# Substitutions in an antibody Fv against a KilA-N domain-containing protein

The target is a KilA-N domain-containing protein from Enterobacteriaceae.

Target sequence: MTQFQLALIAKEVDGEVIHLRTKDGYINATAMCKSAGKLLADYTRLKTTQDFFDELSRDMGIPISELIQSFKGGRAENQGTWVHPDIAINLAQWLSPKFAVQVSRWVREWMSG

Starting Fv, numbered sequentially along each chain: VH: QVQLQESGAELMKPGASVKLSCKTSGYTFTDSFIEWLKQRPGHGLEWVGEISPKKGRTKYNEKFKGRATFTADTSSNMAYMQLSSLTTEDSAIYYCARRRGKFGSGLDYWGQGTSVTVSS VL: DIVMTQSPSSLSVSAGEKVTLSCKSSQSFEDEDLGGMFLAWYQQKPGQAPKLLIYGASTRYSGVPDRFTGSGSGTDFTLTISSVQAEDLAVYYCQNITWGSFTFGAGTKLELK

Backbone model:
Amino acid sequence: MTQFQLALIAKEVDGEVIHLRTKDGYINATAMCKSAGKLLADYTRLKTTQDFFDELSRDMGIPISELIQSFKGGRAENQGTWVHPDIAINLAQWLSPKFAVQVSRWVREWMSG
Amino acid sequence: QVQLQESGAELMKPGASVKLSCKTSGYTFTDSFIEWLKQRPGHGLEWVGEISPKKGRTKYNEKFKGRATFTADTSSNMAYMQLSSLTTEDSAIYYCARRRGKFGSGLDYWGQGTSVTVSS
Amino acid sequence: DIVMTQSPSSLSVSAGEKVTLSCKSSQSFEDEDLGGMFLAWYQQKPGQAPKLLIYGASTRYSGVPDRFTGSGSGTDFTLTISSVQAEDLAVYYCQNITWGSFTFGAGTKLELK
Repeated sequence: MTQFQLALIAKEVDGEVIHLRTKDGYINATAMCKSAGKLLADYTRLKTTQDFFDELSRDMGIPISELIQSFKGGRAENQGTWVHPDIAINLAQWLSPKFAVQVSRWVREWMSG
Repeated sequence: QVQLQESGAELMKPGASVKLSCKTSGYTFTDSFIEWLKQRPGHGLEWVGEISPKKGRTKYNEKFKGRATFTADTSSNMAYMQLSSLTTEDSAIYYCARRRGKFGSGLDYWGQGTSVTVSS
Repeated sequence: DIVMTQSPSSLSVSAGEKVTLSCKSSQSFEDEDLGGMFLAWYQQKPGQAPKLLIYGASTRYSGVPDRFTGSGSGTDFTLTISSVQAEDLAVYYCQNITWGSFTFGAGTKLELK
């Protein structure tokens, strides 16, 4: 994920810093949701979200249980649900309709050439 | 119509290697994962590991890492498990099972199991 | 590793009785984020491979009779059989699938009197 993409996500979820895991680039989705005043469970229980997870897992050949990693114990900074960057982008669209509009525009511009 | 058919029983000596096969049909082999499981009488089910046929990506239970090797042949829809340095503790029924990339899914189709007996 | 503890280890009942099987995890990973979505139940009849009964803690797999009900959250999960039938003679396993953990309970053996 680019520095520009991270800054945009942070701005749209009213967060100062996106919590990125250095070893693999996974993003703390629990922290993203807290910054936006929402619950990650409300995102993950949606059928559309689950269909997105299914497609991403199939496309990447990576099980969903590895794309979404929850930690309750251990050091506080490692706790929460950590997600693959593509999930983080999808989550940000759910957290912010403004960001979802911007993503739609980027896609349209790329398709226009 | 999804089927997983495993190879036949194996009688082995300690220290040998065994290679088990799992033939799949009735679904797109590369859209799912193959899990390998061990079942000993009185010890329940134990995960050995997993392979993604699409990418050849593997993950092993630490207890079996270095001894278990998974492969998949997408042209024949076959998954394989090789287990080396066998001991009597490896005597068990070994299953292959399908894990879909569906959210929340379990292991929805299982092979019939392959009995491996390791005796001195 | 997450330990899955099943109780009782065995149970002998008459046909038509209601039974409740317990599965407890050593760690809670999910109630606010993921729920029981990585929790499954299996039935293994004598001489057969296991069969998936319940996934996502409470969703019946296709073709599973509605007398089987999965429930629970956090660390405590149950499988209820509302009216036990002769064909329900089996060992029942719960399973937890999380990142870095793919573990089964020791099973509950159901016998008919």

All structures and binding changes here are computational predictions, not laboratory measurements.

## Trial 1: light Phe29Pro/Leu34Gln

Both positions lie in CDR-L1, where Phe29 grazes target Ser70 and Leu34 rests against target Thr44 and Ile68. The pair is expected to make little difference to binding, so the starting Fv remains the parent sequence.

Pro29 packs against Ser70, while Gln34 hydrogen-bonds to Thr44 and gives up Ile68. Light Glu30 and Asp31 also gain hydrogen bonds. The new polar contacts may simply offset the lost hydrophobic packing.

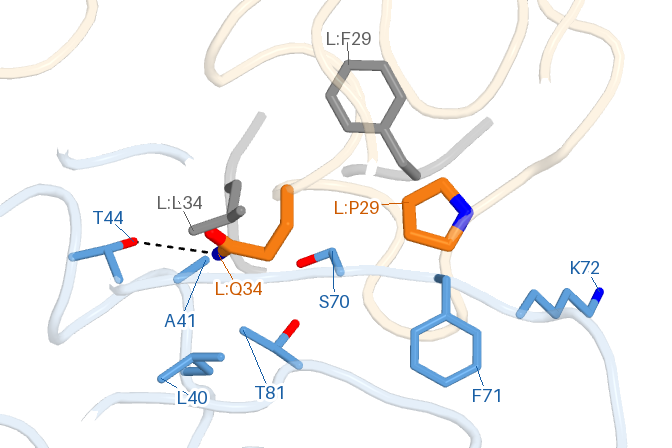
Light Phe29Pro/Leu34Gln near target Thr44 and Ser70, with old side chains in gray, new ones in orange and target residues in blue. The close-ups each come from a single predicted structure, whose polar contacts are dashed; the text goes by what most predictions agree on, which may be fewer bonds.

## Trial 2: heavy Ser52Gly/Lys102Arg

Ser52 in CDR-H2 lies against target Gly61 and hydrogen-bonds to its backbone. Lys102 in CDR-H3 touches target Asp54. Together, the substitutions are expected to hurt, and they are dropped.

Gly52 has no hydroxyl and makes no lasting contact. Arg102 keeps Asp54 but approaches the similarly charged target Lys47. Heavy Lys59 also loses its salt bridge to target Glu66, and two contacts with target Ser65 disappear. Either substitution could be responsible.

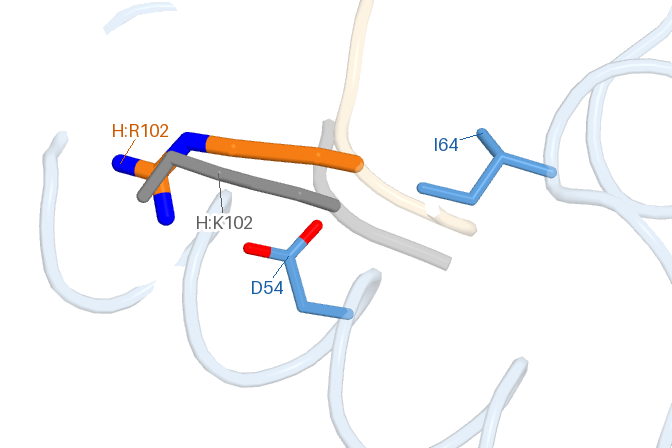
Heavy Lys102Arg with target Asp54 and Ile64.

## Trial 3: light Phe38Val

The ring of Phe38 in CDR-L1 sits against target Ser65. Valine here is expected to hurt binding, so phenylalanine stays.

Val38 has no persistent contact, and light Leu34 slips off target Thr44. The shorter side chain probably cannot reach the target, and the ring may also help support its own loop.

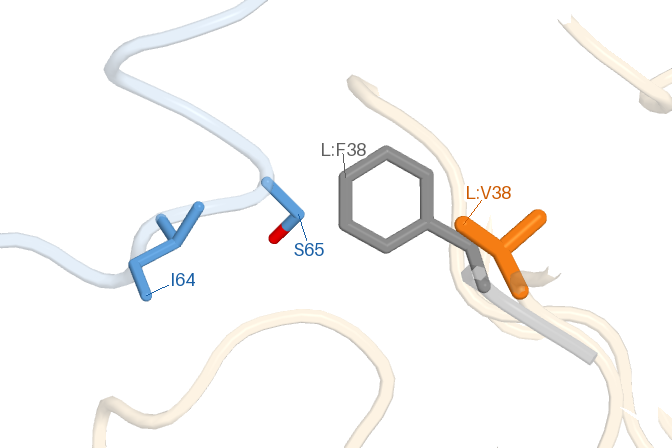
Light Phe38Val with target Ile64 and Ser65.

## Trial 4: light Phe38Ser/Trp99Thr

Phe38 again starts against target Ser65, while Trp99 in CDR-L3 covers target Glu66, Gln69 and Phe71. This combination is expected to hurt and is set aside.

Ser38, like valine, falls short of the target. Thr99 keeps Gln69 and hydrogen-bonds to the Ser65 backbone, but leaves Glu66 and Phe71. Removing two aromatic rings likely costs buried surface, although shrinking Phe38 could be enough to explain the result.

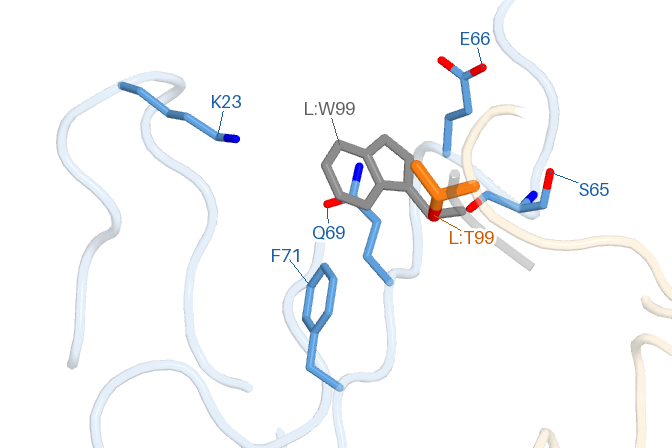
Light Trp99Thr with target Ser65, Glu66, Gln69 and Phe71.

## Trial 5: light Gly36Ala/Trp99Tyr

Gly36 in CDR-L1 has no regular contact with the target, whereas Trp99 lies across target Glu66, Gln69 and Phe71. The two substitutions are expected to help, and both enter the parent sequence.

Tyr99 retains Gln69 and Phe71 and adds a hydrogen bond to the backbone of target Ser70. Ala36 makes no lasting contact, but alanine is less flexible than glycine and may steady the loop. Nearby, light Glu30 gains hydrogen bonds to target Thr30 and Ser70, while light Leu34 leaves target Thr44. The gain cannot be assigned to either substitution alone.

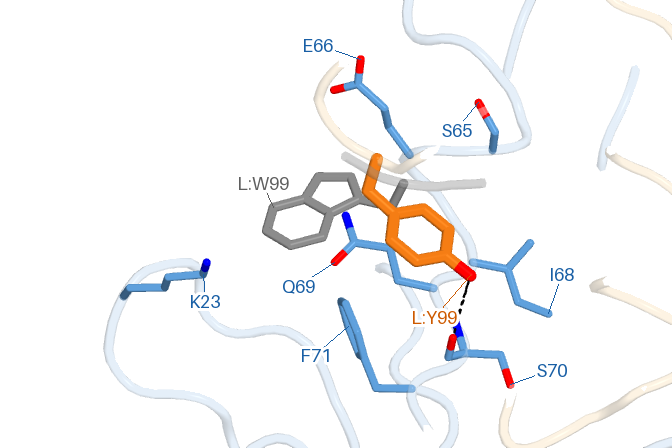
Light Trp99Tyr with target Glu66, Gln69, Ser70 and Phe71.

## Trial 6: heavy Phe33His/light Tyr99Ser

Heavy Phe33 in CDR-H1 covers the target loop formed by Gly61, Ile62 and Pro63. Light Tyr99 contacts target Gln69, Ser70 and Phe71. The exchange is expected to hurt, leaving the parent sequence unchanged.

His33 still covers the loop and adds a hydrogen bond to target Ser57, but Ser99 loses its hold on the target. The missing tyrosine ring is a plausible cause. Histidine may contribute too, since heavy Ser52, Lys55 and Arg99 all lose packing around that loop.

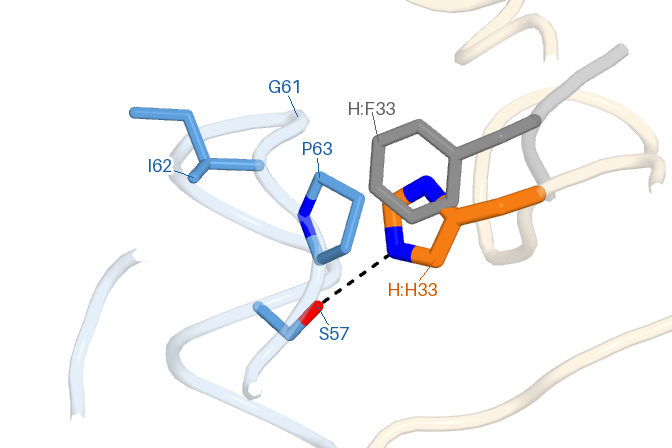
Heavy Phe33His with target Ser57, Gly61, Ile62 and Pro63.

## Trial 7: heavy Asp31Gln/Gly101Arg

In the parent sequence, Asp31 of CDR-H1 forms a salt bridge with target Arg58. Gly101 in CDR-H3 only brushes target Asp54, Ser57 and Ile64. These substitutions are expected to hurt and are not kept.

Gln31 offers Arg58 a neutral hydrogen bond, while Arg101 presses a positive charge against it. Heavy Lys102 also loses target Asp54. Both substitutions make the surroundings of Arg58 more positive, which probably disfavors the complex.

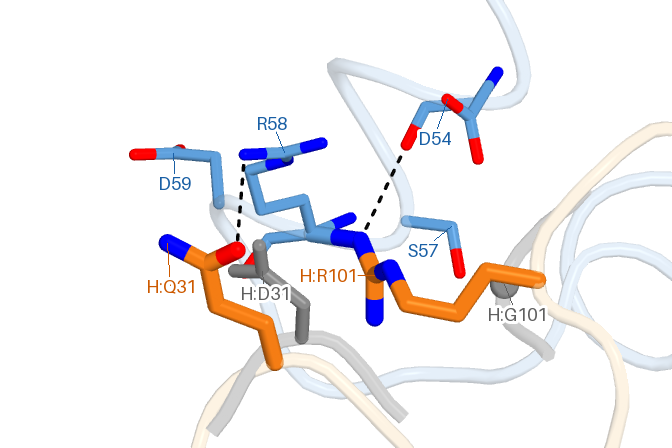
Heavy Asp31Gln/Gly101Arg with target Asp54, Ser57 and Arg58.

## Trial 8: heavy Lys102Phe/light Tyr99Trp

Heavy Lys102 lies against target Asp54. Light Tyr99 packs with target Gln69 and Phe71 and hydrogen-bonds to target Ser70. The pair is expected to hurt severely and is discarded.

Phe102 still touches Asp54 and bonds to it through the backbone, but puts an uncharged ring beside a carboxylate, a likely poor match. Trp99 regains target Glu66 and gives up the Ser70 bond. Light Phe29 and Glu30 lose contacts as well. This trial alone cannot separate the two effects.

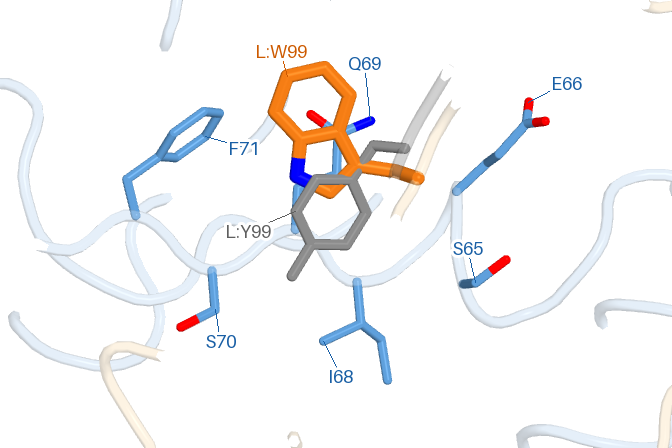
Light Tyr99Trp with target Glu66, Gln69, Ser70 and Phe71.

## Trial 9: heavy Phe33Pro

Phe33 spans target Gly61, Ile62 and Pro63. Proline in its place is expected to hurt badly, so the parent sequence stands.

Pro33 reaches only Pro63. Heavy Ser52 also loses its packing with Gly61, and heavy Lys55 comes away from target Met60. A broad, flat ring seems to suit this loop, and proline may additionally distort the CDR-H1 backbone.

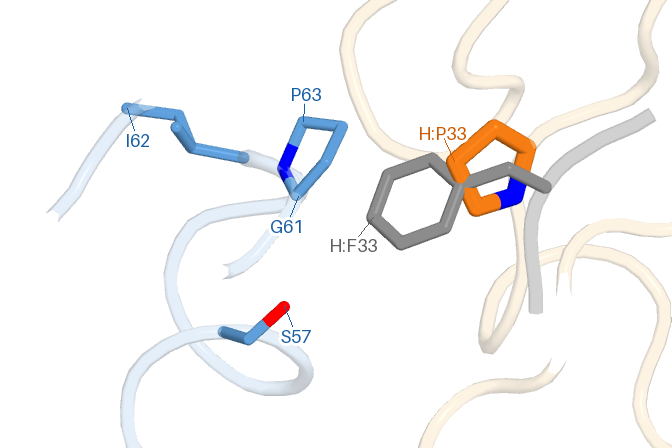
Heavy Phe33Pro with target Gly61, Ile62 and Pro63.

## Trial 10: heavy Arg57Lys/light Phe29Thr

Heavy Arg57 in CDR-H2 makes a salt bridge to target Glu66, and light Phe29 rests on target Ser70. Changing both is expected to hurt, and neither change is carried forward.

Thr29 preserves the Ser70 contact, but Lys57 no longer engages the target despite its positive charge. The lost link to Glu66 is the likelier cause, suggesting that side-chain geometry matters here.

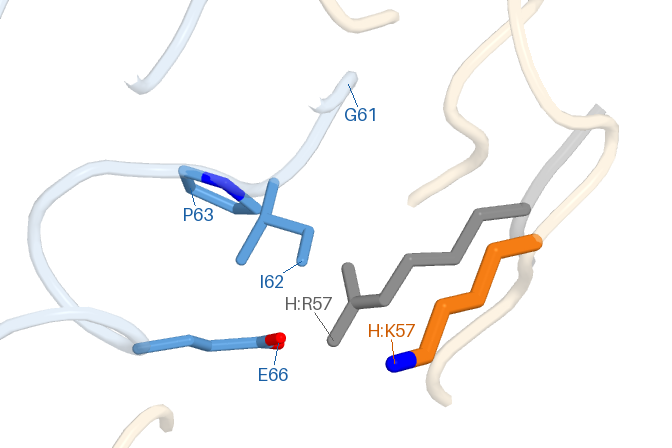
Heavy Arg57Lys with target Pro63 and Glu66.

## Trial 11: light Leu34Val

In the current parent sequence, Leu34 touches target Ile68. Valine is expected to leave binding about the same, and leucine is retained.

Val34 holds on to Ile68 and also meets target Ser70. A smaller hydrophobic side chain appears sufficient beside this strand, though the extra contact brings no predicted benefit.

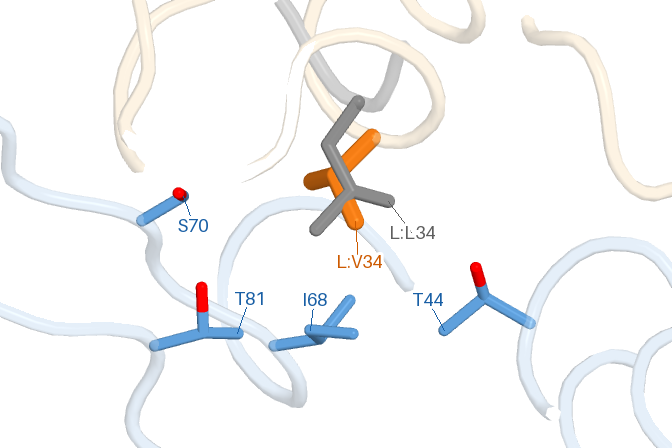
Light Leu34Val with target Thr44, Ile68 and Ser70.

## Trial 12: light Tyr99Trp

Tyr99, which contacts target Gln69, Phe71 and the Ser70 backbone, now changes alone. No real change in binding is expected, so tyrosine remains.

Trp99 loses the hydrogen bond but packs against target Lys23, Gln69 and Phe71. Either ring apparently serves. This points to heavy Lys102Phe, alone or through the combination, as the source of the large loss in trial 8. It also suggests that light Gly36Ala contributed to the gain in trial 5.

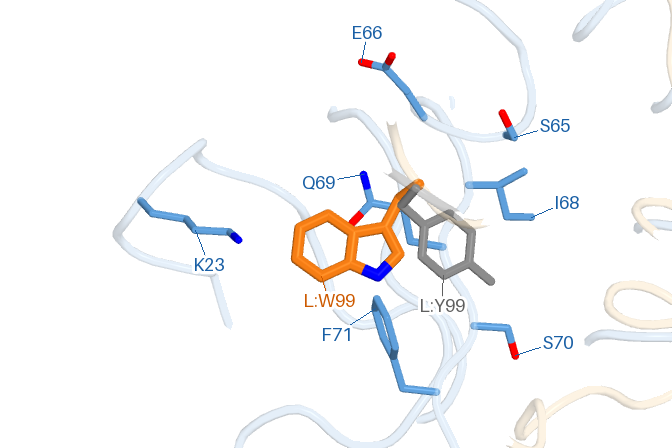
Light Tyr99Trp with target Lys23, Gln69, Ser70 and Phe71.

## Trial 13: heavy Arg57His

Arg57 pairs with the charge of target Glu66. The switch to histidine is expected to be roughly neutral and is not adopted.

His57 hydrogen-bonds to Glu66 and packs against target Pro63, while a few packing contacts elsewhere fade. Set beside the lysine variant, this suggests that keeping a bond to Glu66 matters more than carrying a full positive charge.

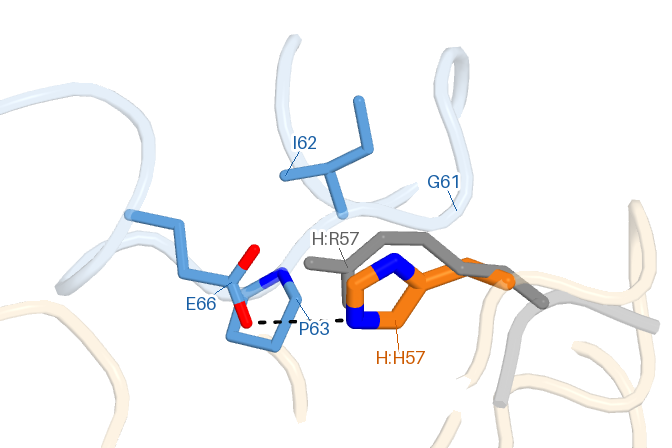
Heavy Arg57His with target Pro63 and Glu66.

## Trial 14: heavy Gly101Pro

Gly101 makes only glancing contact with target Asp54, Ser57 and Ile64. Proline is expected to help, and it joins the parent sequence.

Pro101 settles against Ser57 and Arg58 on the target helix, although heavy Lys54 loses its packing with target Asp59. The compact ring probably fills space without the charge repulsion that arginine brings. It may also stiffen CDR-H3 in a shape suited to the target.

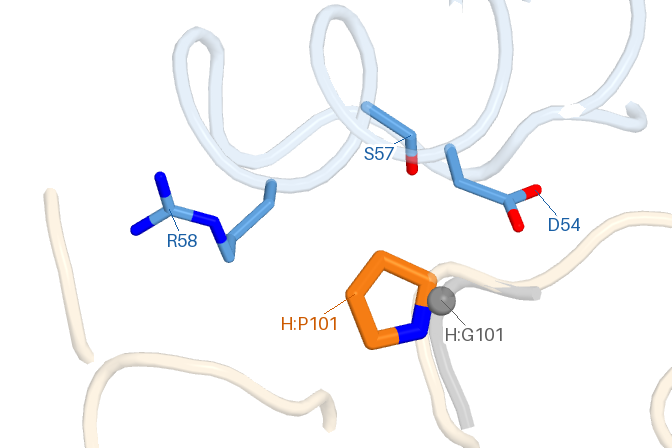
Heavy Gly101Pro with target Asp54, Ser57 and Arg58.

## The resulting design

The best design carries heavy Gly101Pro and light Gly36Ala/Trp99Tyr. Its interface is modelled with confidence, and it is predicted to bind far better than the starting Fv.

Final Fv: VH: QVQLQESGAELMKPGASVKLSCKTSGYTFTDSFIEWLKQRPGHGLEWVGEISPKKGRTKYNEKFKGRATFTADTSSNMAYMQLSSLTTEDSAIYYCARRRPKFGSGLDYWGQGTSVTVSS VL: DIVMTQSPSSLSVSAGEKVTLSCKSSQSFEDEDLGAMFLAWYQQKPGQAPKLLIYGASTRYSGVPDRFTGSGSGTDFTLTISSVQAEDLAVYYCQNITYGSFTFGAGTKLELK

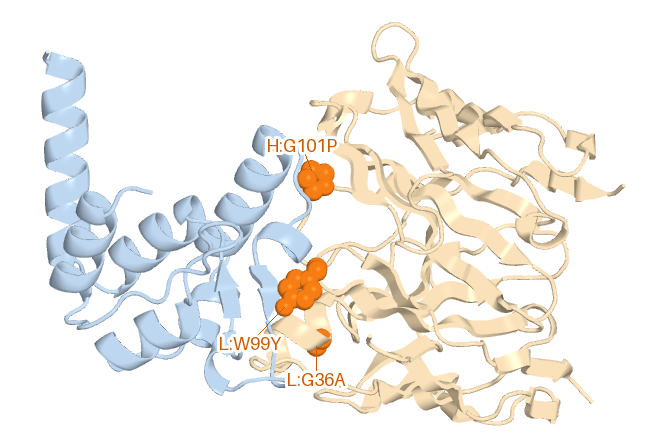
The final complex, with the target in pale blue, the Fv in pale orange and side chains that differ from the start as orange spheres.

## What this target wants from a binder

The predictions favor aromatic rings at three places: heavy Phe33 over target Gly61 to Pro63, light Phe38 against target Ser65, and tyrosine or tryptophan at light 99 beside target Phe71. Heavy Phe103 also packs against target Gln50, Phe53 and Ile64, but is never varied.

Around these rings, the favored design matches the target's polar groups. Heavy Asp31 pairs with target Arg58, heavy Lys102 sits by target Asp54, and heavy Ser52 bonds to the target Gly61 backbone. Target Glu66 is met by heavy Lys59 and by arginine or histidine at heavy 57. Much of this evidence comes from paired substitutions, so individual contributions are uncertain.

Both predicted gains involve replacing a loop glycine with a compact, less flexible residue: proline at heavy 101 and, less certainly, alanine at light 36. Light 34 accepts either leucine or valine.

The predictions argue against shrinking the aromatic side chains, especially to proline at heavy 33. They also appear to disfavor added positive charge near target Arg58, phenylalanine at heavy 102, and substitutions that break contact with target Glu66 from heavy 57.